Ribosomal RNA small subunit methyltransferase D, a bacterial enzyme, offers a binder a largely polar site. Its helices and neighboring loops carry amides, acids and bases, with few hydrophobic side chains among them. Water already serves such groups well, so a binder must make up for the solvation it takes away.

Target sequence: MIKNRASNQSAAKQQASKNPTAKTKMGTGQVRIIAGQWRSRRLPIQDLEGLRPTTDRVRETLFNWLANDLVNARVLDCFGGSGALALEALSRYASFAKIIELQRSAALQLKENLNTLKCDRAEVINADTLVVLQRGCEQGFDVVFIDPPFRKGLAEKTIQLLDSQGWLNDGALIYVEIESELTTLTIPSSWKALKEKNAGQVSYRLYQYQPENTAEPIEDENHALAD

Starting nanobody (VHH) sequence: QVQLQESGGGLVQPGGSLRLSCAASGFTFSNYAMSWVRQAPGEGREWVSDILPFGTLIFYADSVKGRFTIARDNVKNTLYLLMDSLKSDDTAVYYCARMRRGFPLQSLEGLDHWGQGTQVTVSS

Backbone model:
């Protein structure tokens, strides 16, 4: 057996990540918390975010939109990445965050960051988002982030599962970040559009889940083509 | 009153095809994920396929993948199952069912309303 291969490789990679002054001085490898109880904290992130476009300005815009909606909110981060969105929501006093991240190394780094923050109000799930969402949930969420990898059709599938599988509390706010060239995105009729902004190649949208009363209207086939 | 009514079953030779339909009324069909479920003689119910409200996200049981196609028409409030390459093992009563929120896909657990079923018999 190659002695220390896994542990040395893990320790060397973690040590390089924990001592990454050369890498972090290039403006990658860290996430900064903007406001709340961890304001100005900087946390290491996995390098897999080097090509992702989320900036401090985009996060500031989003969290200005959410300014009155985060205290005591249950938060779902469908594509956790560095944790930039979920950690910010927790810093602004969300009561709980569920964070789904496909890549094991990113999920592990996020768990370590939560431990550094002494935060026990989050759950990190290392899994495929679509698989997790298919299972449904017993408790819905009040704020949901959909920031998927671009050009993989993941936003629409995620939207459908969130809507159909009971993930959304009444009045839930849903943030969607998609590529600007995606000009058609099918949105459930229960999702009221609140905000939209385009910046270069990215479109940022906020919806509110407004289901009708739990009593469902009777639908007649004769009304299938109304409007 | 939620109503689901299946049709299109019958007797078919092995290797043949059938198209099942399910007419839905009494609810906003386009807001619900829908399922096909079958029950072979003397057996429990077996989940066959799910289709989500937009009609583009679809799941199949391994036993029917590549042979069966689920579809929906949200204008006509109709669910379909096109069955190709039928085998004797496909002999069953086929049910249309509506999915309840918050329950797992690919299972029977969340199915809250069922049709009366349509018989499919595959024999030579």
């Amino acid at each position: 057996m190659i002695k220390n291969r896994a542990s040395n490789q893990s320790a060397a990679k973690q040590q390089a990540s924990k001592n990454p002054t050369a890498k972090t001085k290039m403006g990658t490898g860290q996430v900064r918390i903007i406001a709340g109880q961890w304001r100005s904290r900087r946390l290491p992130i996995q390098d897999l975010e080097g090509l992702r476009p989320t900036t401090d300005r985009v996060r500031e815009t989003l969290f200005n939109w959410l300014a009155n909606d985060l205290v005591n909110a249950r938060v779902l981060d469908c594509f956790g990445g560095s944790g930039a969105l979920a950690l910010e929501a927790l810093s602004r006093y969300a009561s709980f965050a569920k964070i789904i991240e496909l890549q094991r190394s990113a999920a592990l780094q996020l768990k370590e960051n939560l431990n550094t923050l002494k935060c026990d109000r989050a759950e990190v799930i290392n899994a495929d988002t679509l698989v997790v969402l298919q299972r449904g949930c017993e408790q819905g969420f009040d704020v949901v982030f959909i920031d998927p990898p671009f050009r993989k059709g993941l936003a629409e599938k995620t939207i459908q599962l969130l809507d159909s599988q009971g993930w959304l509390n009444d009045g839930a706010l849903i943030y969607v970040e998609i590529e600007s060239e995606l000009t058609t995105l099918t949105i459930p009729s229960s999702w009221k559009a609140l905000k939209e902004k385009n910046a270069g190649q990215v479109s940022y949208r906020l919806y509110q889940y407004q289901p009708e009363n739990t009593a469902e209207p009777i639908e007649d086939e004769n009304h299938a083509l109304a409007d | 009153q939620v109503q689901l009514q299946e049709s299109g079953g019958g007797l078919v030779q092995p290797g043949g095809s059938l198209r099942l339909s399910c007419a839905a009324s009494g609810f906003t069909f386009s807001n619900y994920a829908m399922s096909w479920v079958r029950q072979a003689p003397g057996e429990g119910r077996e989940w066959v396929s799910d289709i989500l409200p937009f009609g583009t996200l679809i799941f199949y049981a391994d036993s029917v993948k590549g042979r069966f196609t689920i579809a929906r028409d949200n204008v006509k409030n109709t669910l379909y199952l096109l069955m190709d390459s039928l085998k004797s093992d496909d002999t069953a009563v086929y049910y249309c069912a509506r999915m309840r929120r918050g329950f797992p896909l690919q299972s029977l657990e969340g199915l809250d309303h069922w049709g009366q079923g349509t018989q499919v018999t595959v024999s030579s």

All structures and binding effects described here are computed estimates that await experimental confirmation. Numbering is sequential along each chain and follows no antibody scheme.

At the start, the binder's CDR2 loop lies mainly against the target helix bearing Lys157, Gln160, Leu161 and Ser164, while CDR3 meets target Gln134, Arg135 and Gln165. Each trial edits the parent, the best design so far, and is compared with it.

## Trial 1: P104H

The predicted effect of P104H, in CDR3, is unfavorable for binding. The parent's Pro104 rests against target Arg135, whereas the histidine variant cannot be placed with confidence. Proline restricts the backbone, so its removal may relax a useful loop shape. Pro104 stays.

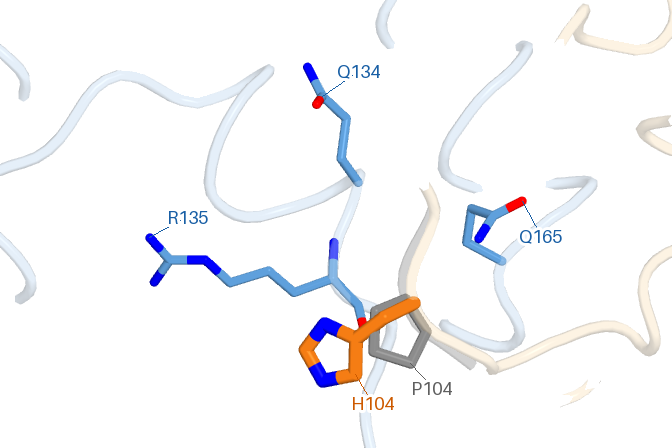
P104H near target Gln134, Arg135 and Gln165, with the old side chain gray, the new one orange and target residues blue. The close-ups each come from a single predicted structure, whose polar contacts are dashed; some don't hold up in repeat predictions, and the text doesn't count them.

## Trial 2: F103K

With F103K in CDR3, predicted binding appears enhanced. Phenylalanine and lysine both make a backbone hydrogen bond to target Gln165, so although the pose shifts, the contacts do not explain the gain. A charged side chain may simply suit these polar surroundings better than an aromatic ring. F103K is carried forward.

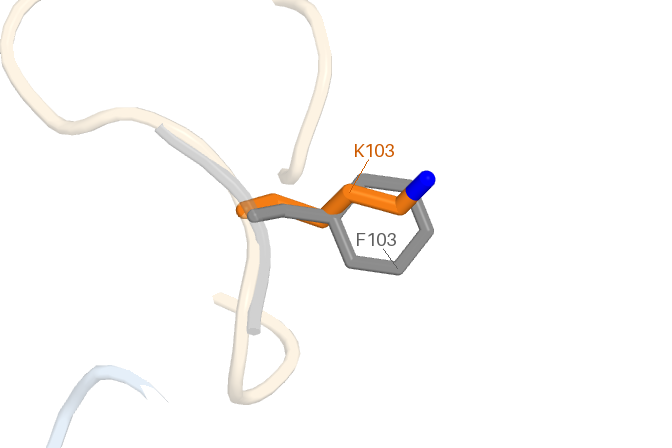
F103K, with no target residue close enough to be drawn.

## Trial 3: R101T

R101T, in CDR3, leaves the binder's modelled hold looser than the parent's. Binder Arg101 hydrogen-bonds to target Tyr209 and the backbone of target Asp163, whereas threonine only grazes target Ser164 and Gly166. It is probably too short to reach arginine's partners. The edit is dropped.

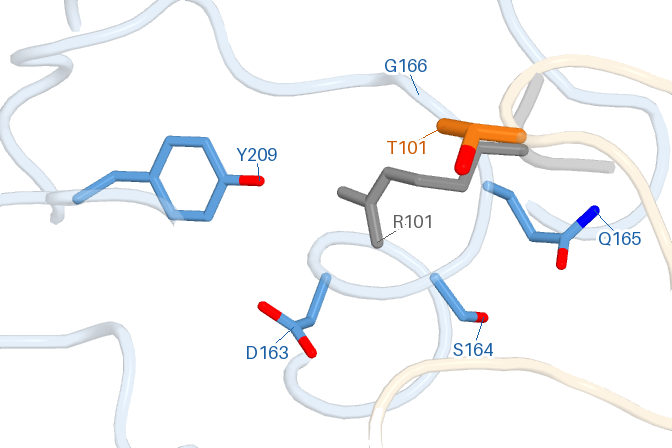
R101T beside target Asp163, Ser164, Gly166 and Tyr209.

## Trial 4: P53H

In the P53H variant, the interaction is predicted to be greatly weakened. Pro53, in the binder's CDR2, sits against target Ser164; with histidine, no reliable pose emerges. The larger ring may crowd the helix, or the loop may need proline's rigidity. The parent stands.

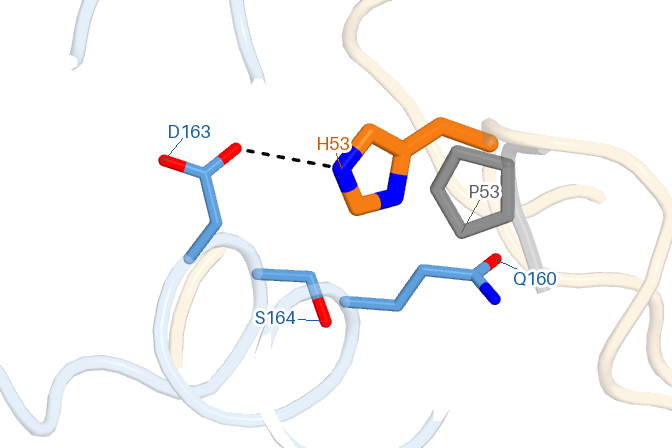
P53H beside target Gln160, Asp163 and Ser164.

## Trial 5: L57E and L105S

Together, L57E in CDR2 and L105S in CDR3 are computed to be strongly unfavorable for binding. Binder Leu57 lies across target Lys157, Gln160 and Leu161. Binder Leu105 nestles against target Gln134 and Gln165 and shares a backbone hydrogen bond with the former. The variant has no dependable pose. Losing leucine packing against the carbon stretches of these side chains is a plausible cause, but neither edit can be singled out. Both are dropped.

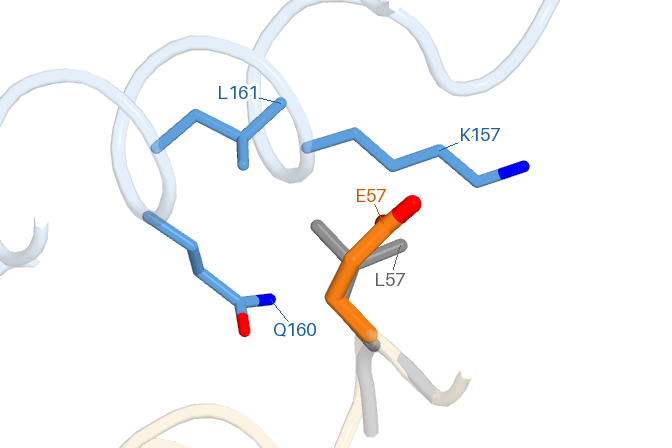
L57E near target Lys157, Gln160 and Leu161, with the variant laid onto the parent's pose.

## Trial 6: R101E

In the presence of R101E, predicted binding appears sharply diminished. Where binder Arg101 bonds to target Asp163 and Tyr209, glutamate yields no trustworthy arrangement. Like threonine, it lacks arginine's reach and guanidinium donors, and its negative charge may also repel the target's aspartate. Arg101 stays.

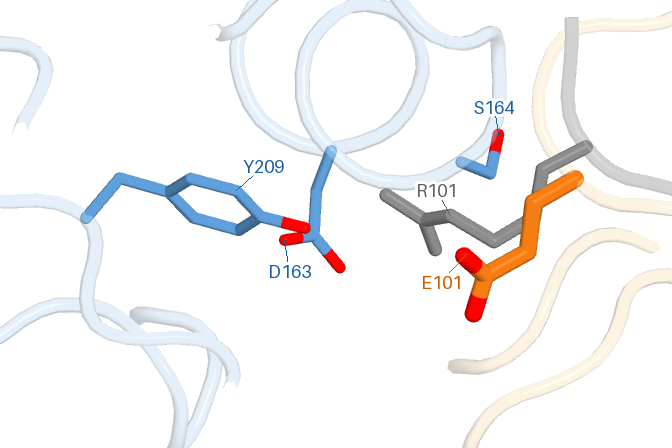
R101E near target Asp163, Ser164 and Tyr209, with the variant laid onto the parent's pose.

## Trial 7: F54L and M99L

F54L in CDR2 and M99L in CDR3 leave the modelled hold tighter. Binder Phe54 contacts target Gln160, Thr186 and Pro188, of which leucine keeps only Gln160. Binder Met99 has no persistent partner on the target, and Leu99 merely brushes target Gln165. The pose shifts, perhaps to a better overall fit, but the local contacts give no clear explanation and neither edit can claim the credit. Both are carried forward.

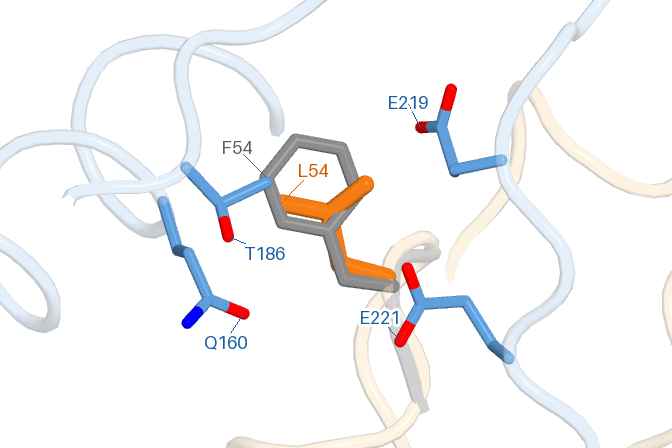
F54L near target Gln160, Thr186, Glu219 and Glu221, with the old binder laid onto the new pose.

## Trial 8: L54N and Q106L

In the variant with L54N in CDR2 and Q106L in CDR3, the computed interaction is much weaker. Binder Asn54 replaces packing against target Gln160 with a hydrogen bond to it. Binder Leu106 cannot make glutamine's hydrogen bond to target Gln134 and hardly meets that residue.

As the pose shifts, binder Thr56 loses its hydrogen bond to target Gln160, binder Leu57 its packing there, and binder Arg101 its bond to target Tyr209. One new bond apparently cannot repay these losses, whichever edit causes them. Neither is kept.

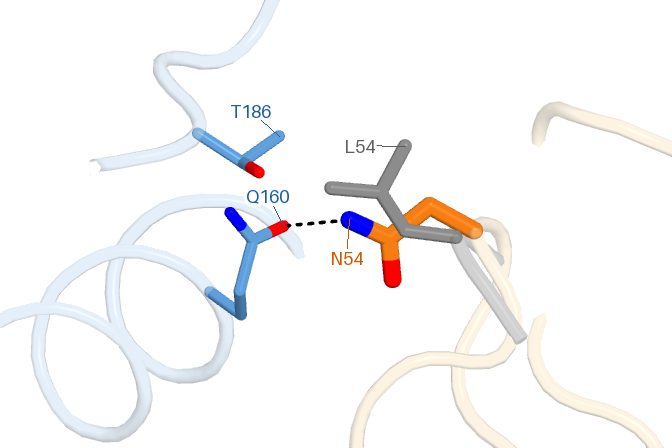
L54N near target Gln160 and Thr186, with the old binder laid onto the new pose.

## Trial 9: P104N

The expected effect of P104N on binding is unfavorable. Binder Asn104 retains proline's contact with target Arg135 and adds a hydrogen bond to the backbone of target Gly136. In the shifted pose, binder Leu54 also meets target Thr186, binder Arg101 forms a salt bridge with target Asp163, and binder Gly102 bonds backbone to backbone with target Ser164.

These gains do not explain the result. Since histidine also fares worse here, proline's constraint on CDR3 may matter more than added contacts. Pro104 stays.

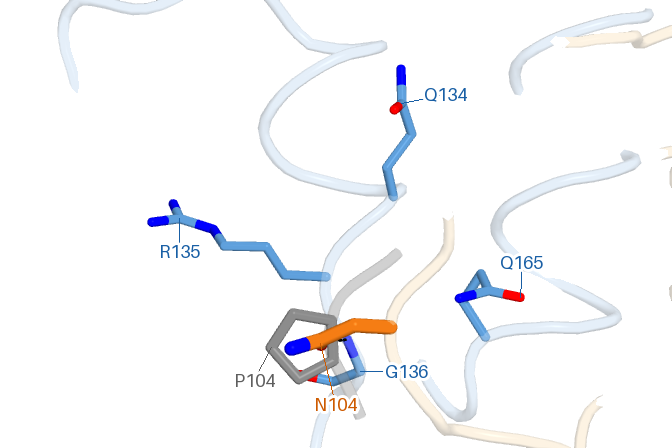
P104N beside target Gln134, Arg135, Gly136 and Gln165.

## Trial 10: L54Q

With L54Q in CDR2, modelled binding appears diminished. Both side chains lean on target Gln160, although the pose shifts, so the contacts leave the difference unexplained. An amide may cost more to strip of water than leucine does, which would also fit the Asn54 variant. Leu54 stays.

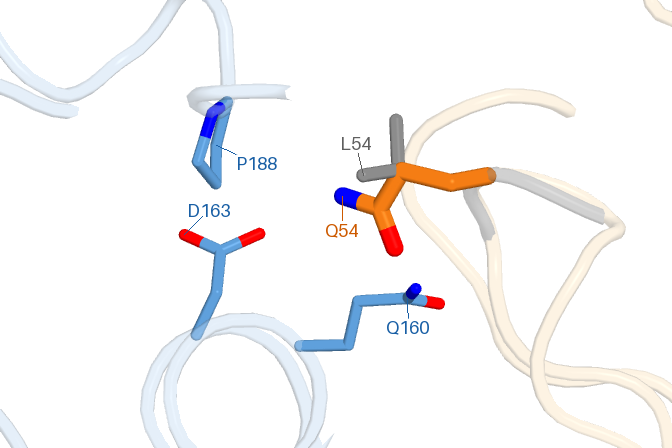
L54Q near target Gln160, Asp163 and Pro188, with the old binder laid onto the new pose.

## Trial 11: N31R

N31R, in CDR1, leaves the predicted hold tighter than the parent's. Binder Asn31 only skims target Thr214, while arginine, in a shifted pose, hydrogen-bonds to target Tyr209. Its length probably brings a donor within reach of the tyrosine, which binder Arg101 also engages. N31R is carried forward.

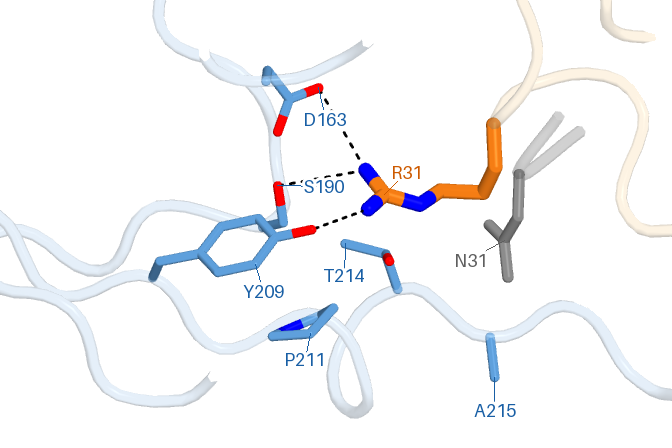
N31R among target Asp163, Ser190, Tyr209, Pro211, Thr214 and Ala215.

## Trial 12: G102A and K103D

In the variant with G102A and K103D, both in CDR3, the predicted interaction is greatly weakened. In the current parent, Gly102 shares a backbone hydrogen bond with target Cys137, and Lys103 now forms a salt bridge with target Glu138 alongside its backbone bond to target Gln165. The variant cannot be positioned reliably. Aspartate may repel the target's glutamate, and alanine may strain the loop, but their effects cannot be separated. Both edits are dropped.

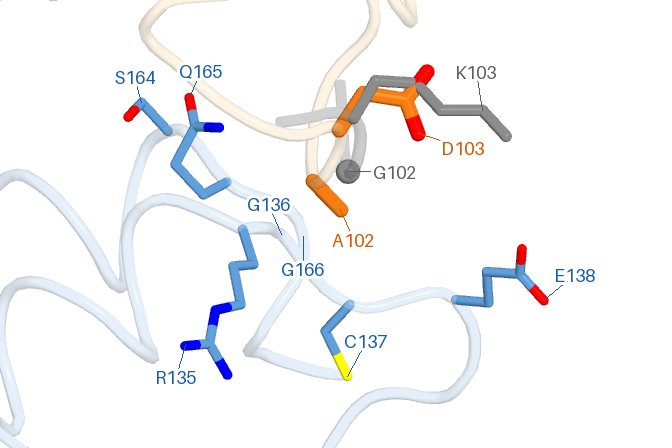
G102A and K103D near target Cys137, Glu138 and Gln165, with the variant laid onto the parent's pose.

## Trial 13: G102L and Q106N

The computed effect of the CDR3 edits G102L and Q106N is strongly unfavorable for binding. The parent's Gly102 and Gln106 hydrogen-bond to target Cys137 and Gln134, respectively; the variant's pose is uncertain. Leucine may not fit where glycine does, and asparagine may fall short of glutamine's partner. Neither position is tested alone, and the parent stands.

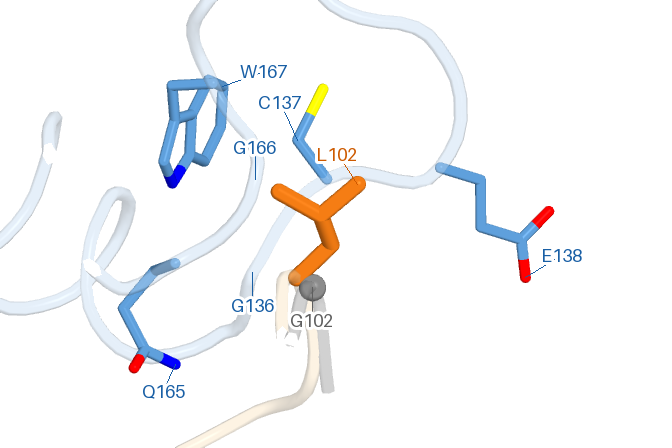
G102L near target Gly136, Cys137, Glu138 and Trp167, with the variant laid onto the parent's pose.

## Trial 14: T56R

In the presence of T56R, in CDR2, predicted binding appears diminished. Binder Thr56 hydrogen-bonds to target Gln160, whereas arginine forms a salt bridge with target Glu156 and a hydrogen bond to target Thr186. These may not repay the lost bond and the cost of ordering a long, flexible side chain. Thr56 stays.

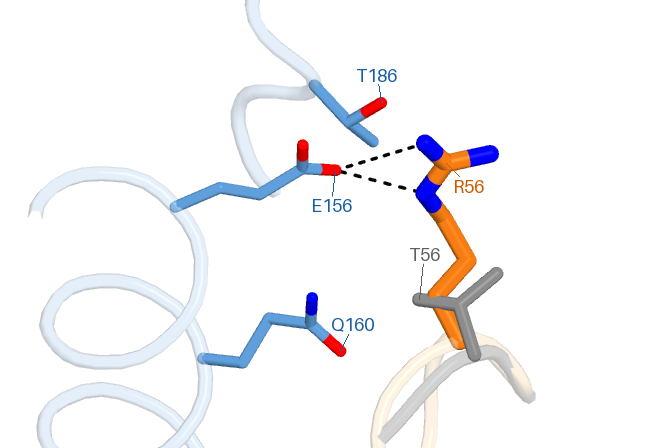
T56R beside target Glu156, Gln160 and Thr186.

## What the target asks of a binder

The best design is the one from trial 11. It carries N31R, F54L, M99L and F103K, has a confidently modelled interface, and is predicted to bind far better than the start.

Final sequence: QVQLQESGGGLVQPGGSLRLSCAASGFTFSRYAMSWVRQAPGEGREWVSDILPLGTLIFYADSVKGRFTIARDNVKNTLYLLMDSLKSDDTAVYYCARLRRGKPLQSLEGLDHWGQGTQVTVSS

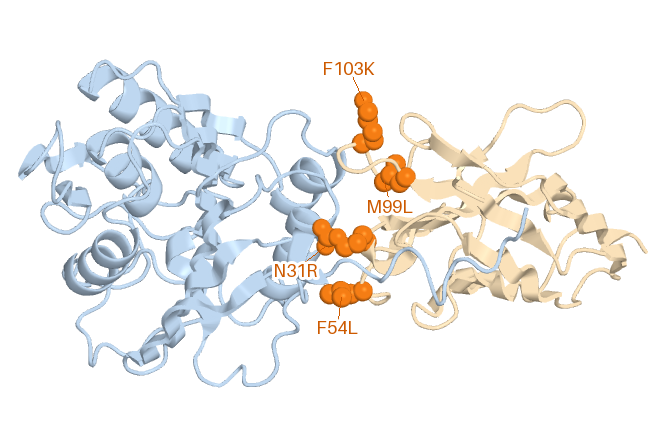
The final complex, with the target pale blue, the binder pale orange and side chains that differ from the start as orange spheres.

In the binder's CDR2, the predictions favor nonpolar packing around target Gln160 and Leu161, supplied by Leu52, Leu54 and Leu57, with the compact Thr56 adding a hydrogen bond. Binder Pro53 fits against target Ser164, and binder Phe59 against target Gln134.

Elsewhere they favor long, basic side chains: binder Arg31 and Arg101 for target Tyr209, and binder Lys103 near target Glu138. They also favor keeping CDR3's Gly102, Pro104, Leu105 and Gln106, which engage the target from Gln134 to Cys137, although only the proline is tested alone.

The predictions argue against replacing binder Pro53 or Pro104, shortening Arg101 or reversing its charge, and putting an amide at position 54. Paired edits cast doubt on acids at binder positions 57 and 103. Extra polar contacts are no guarantee: the modelled interface seems to reward them when loop shape and existing bonds are preserved.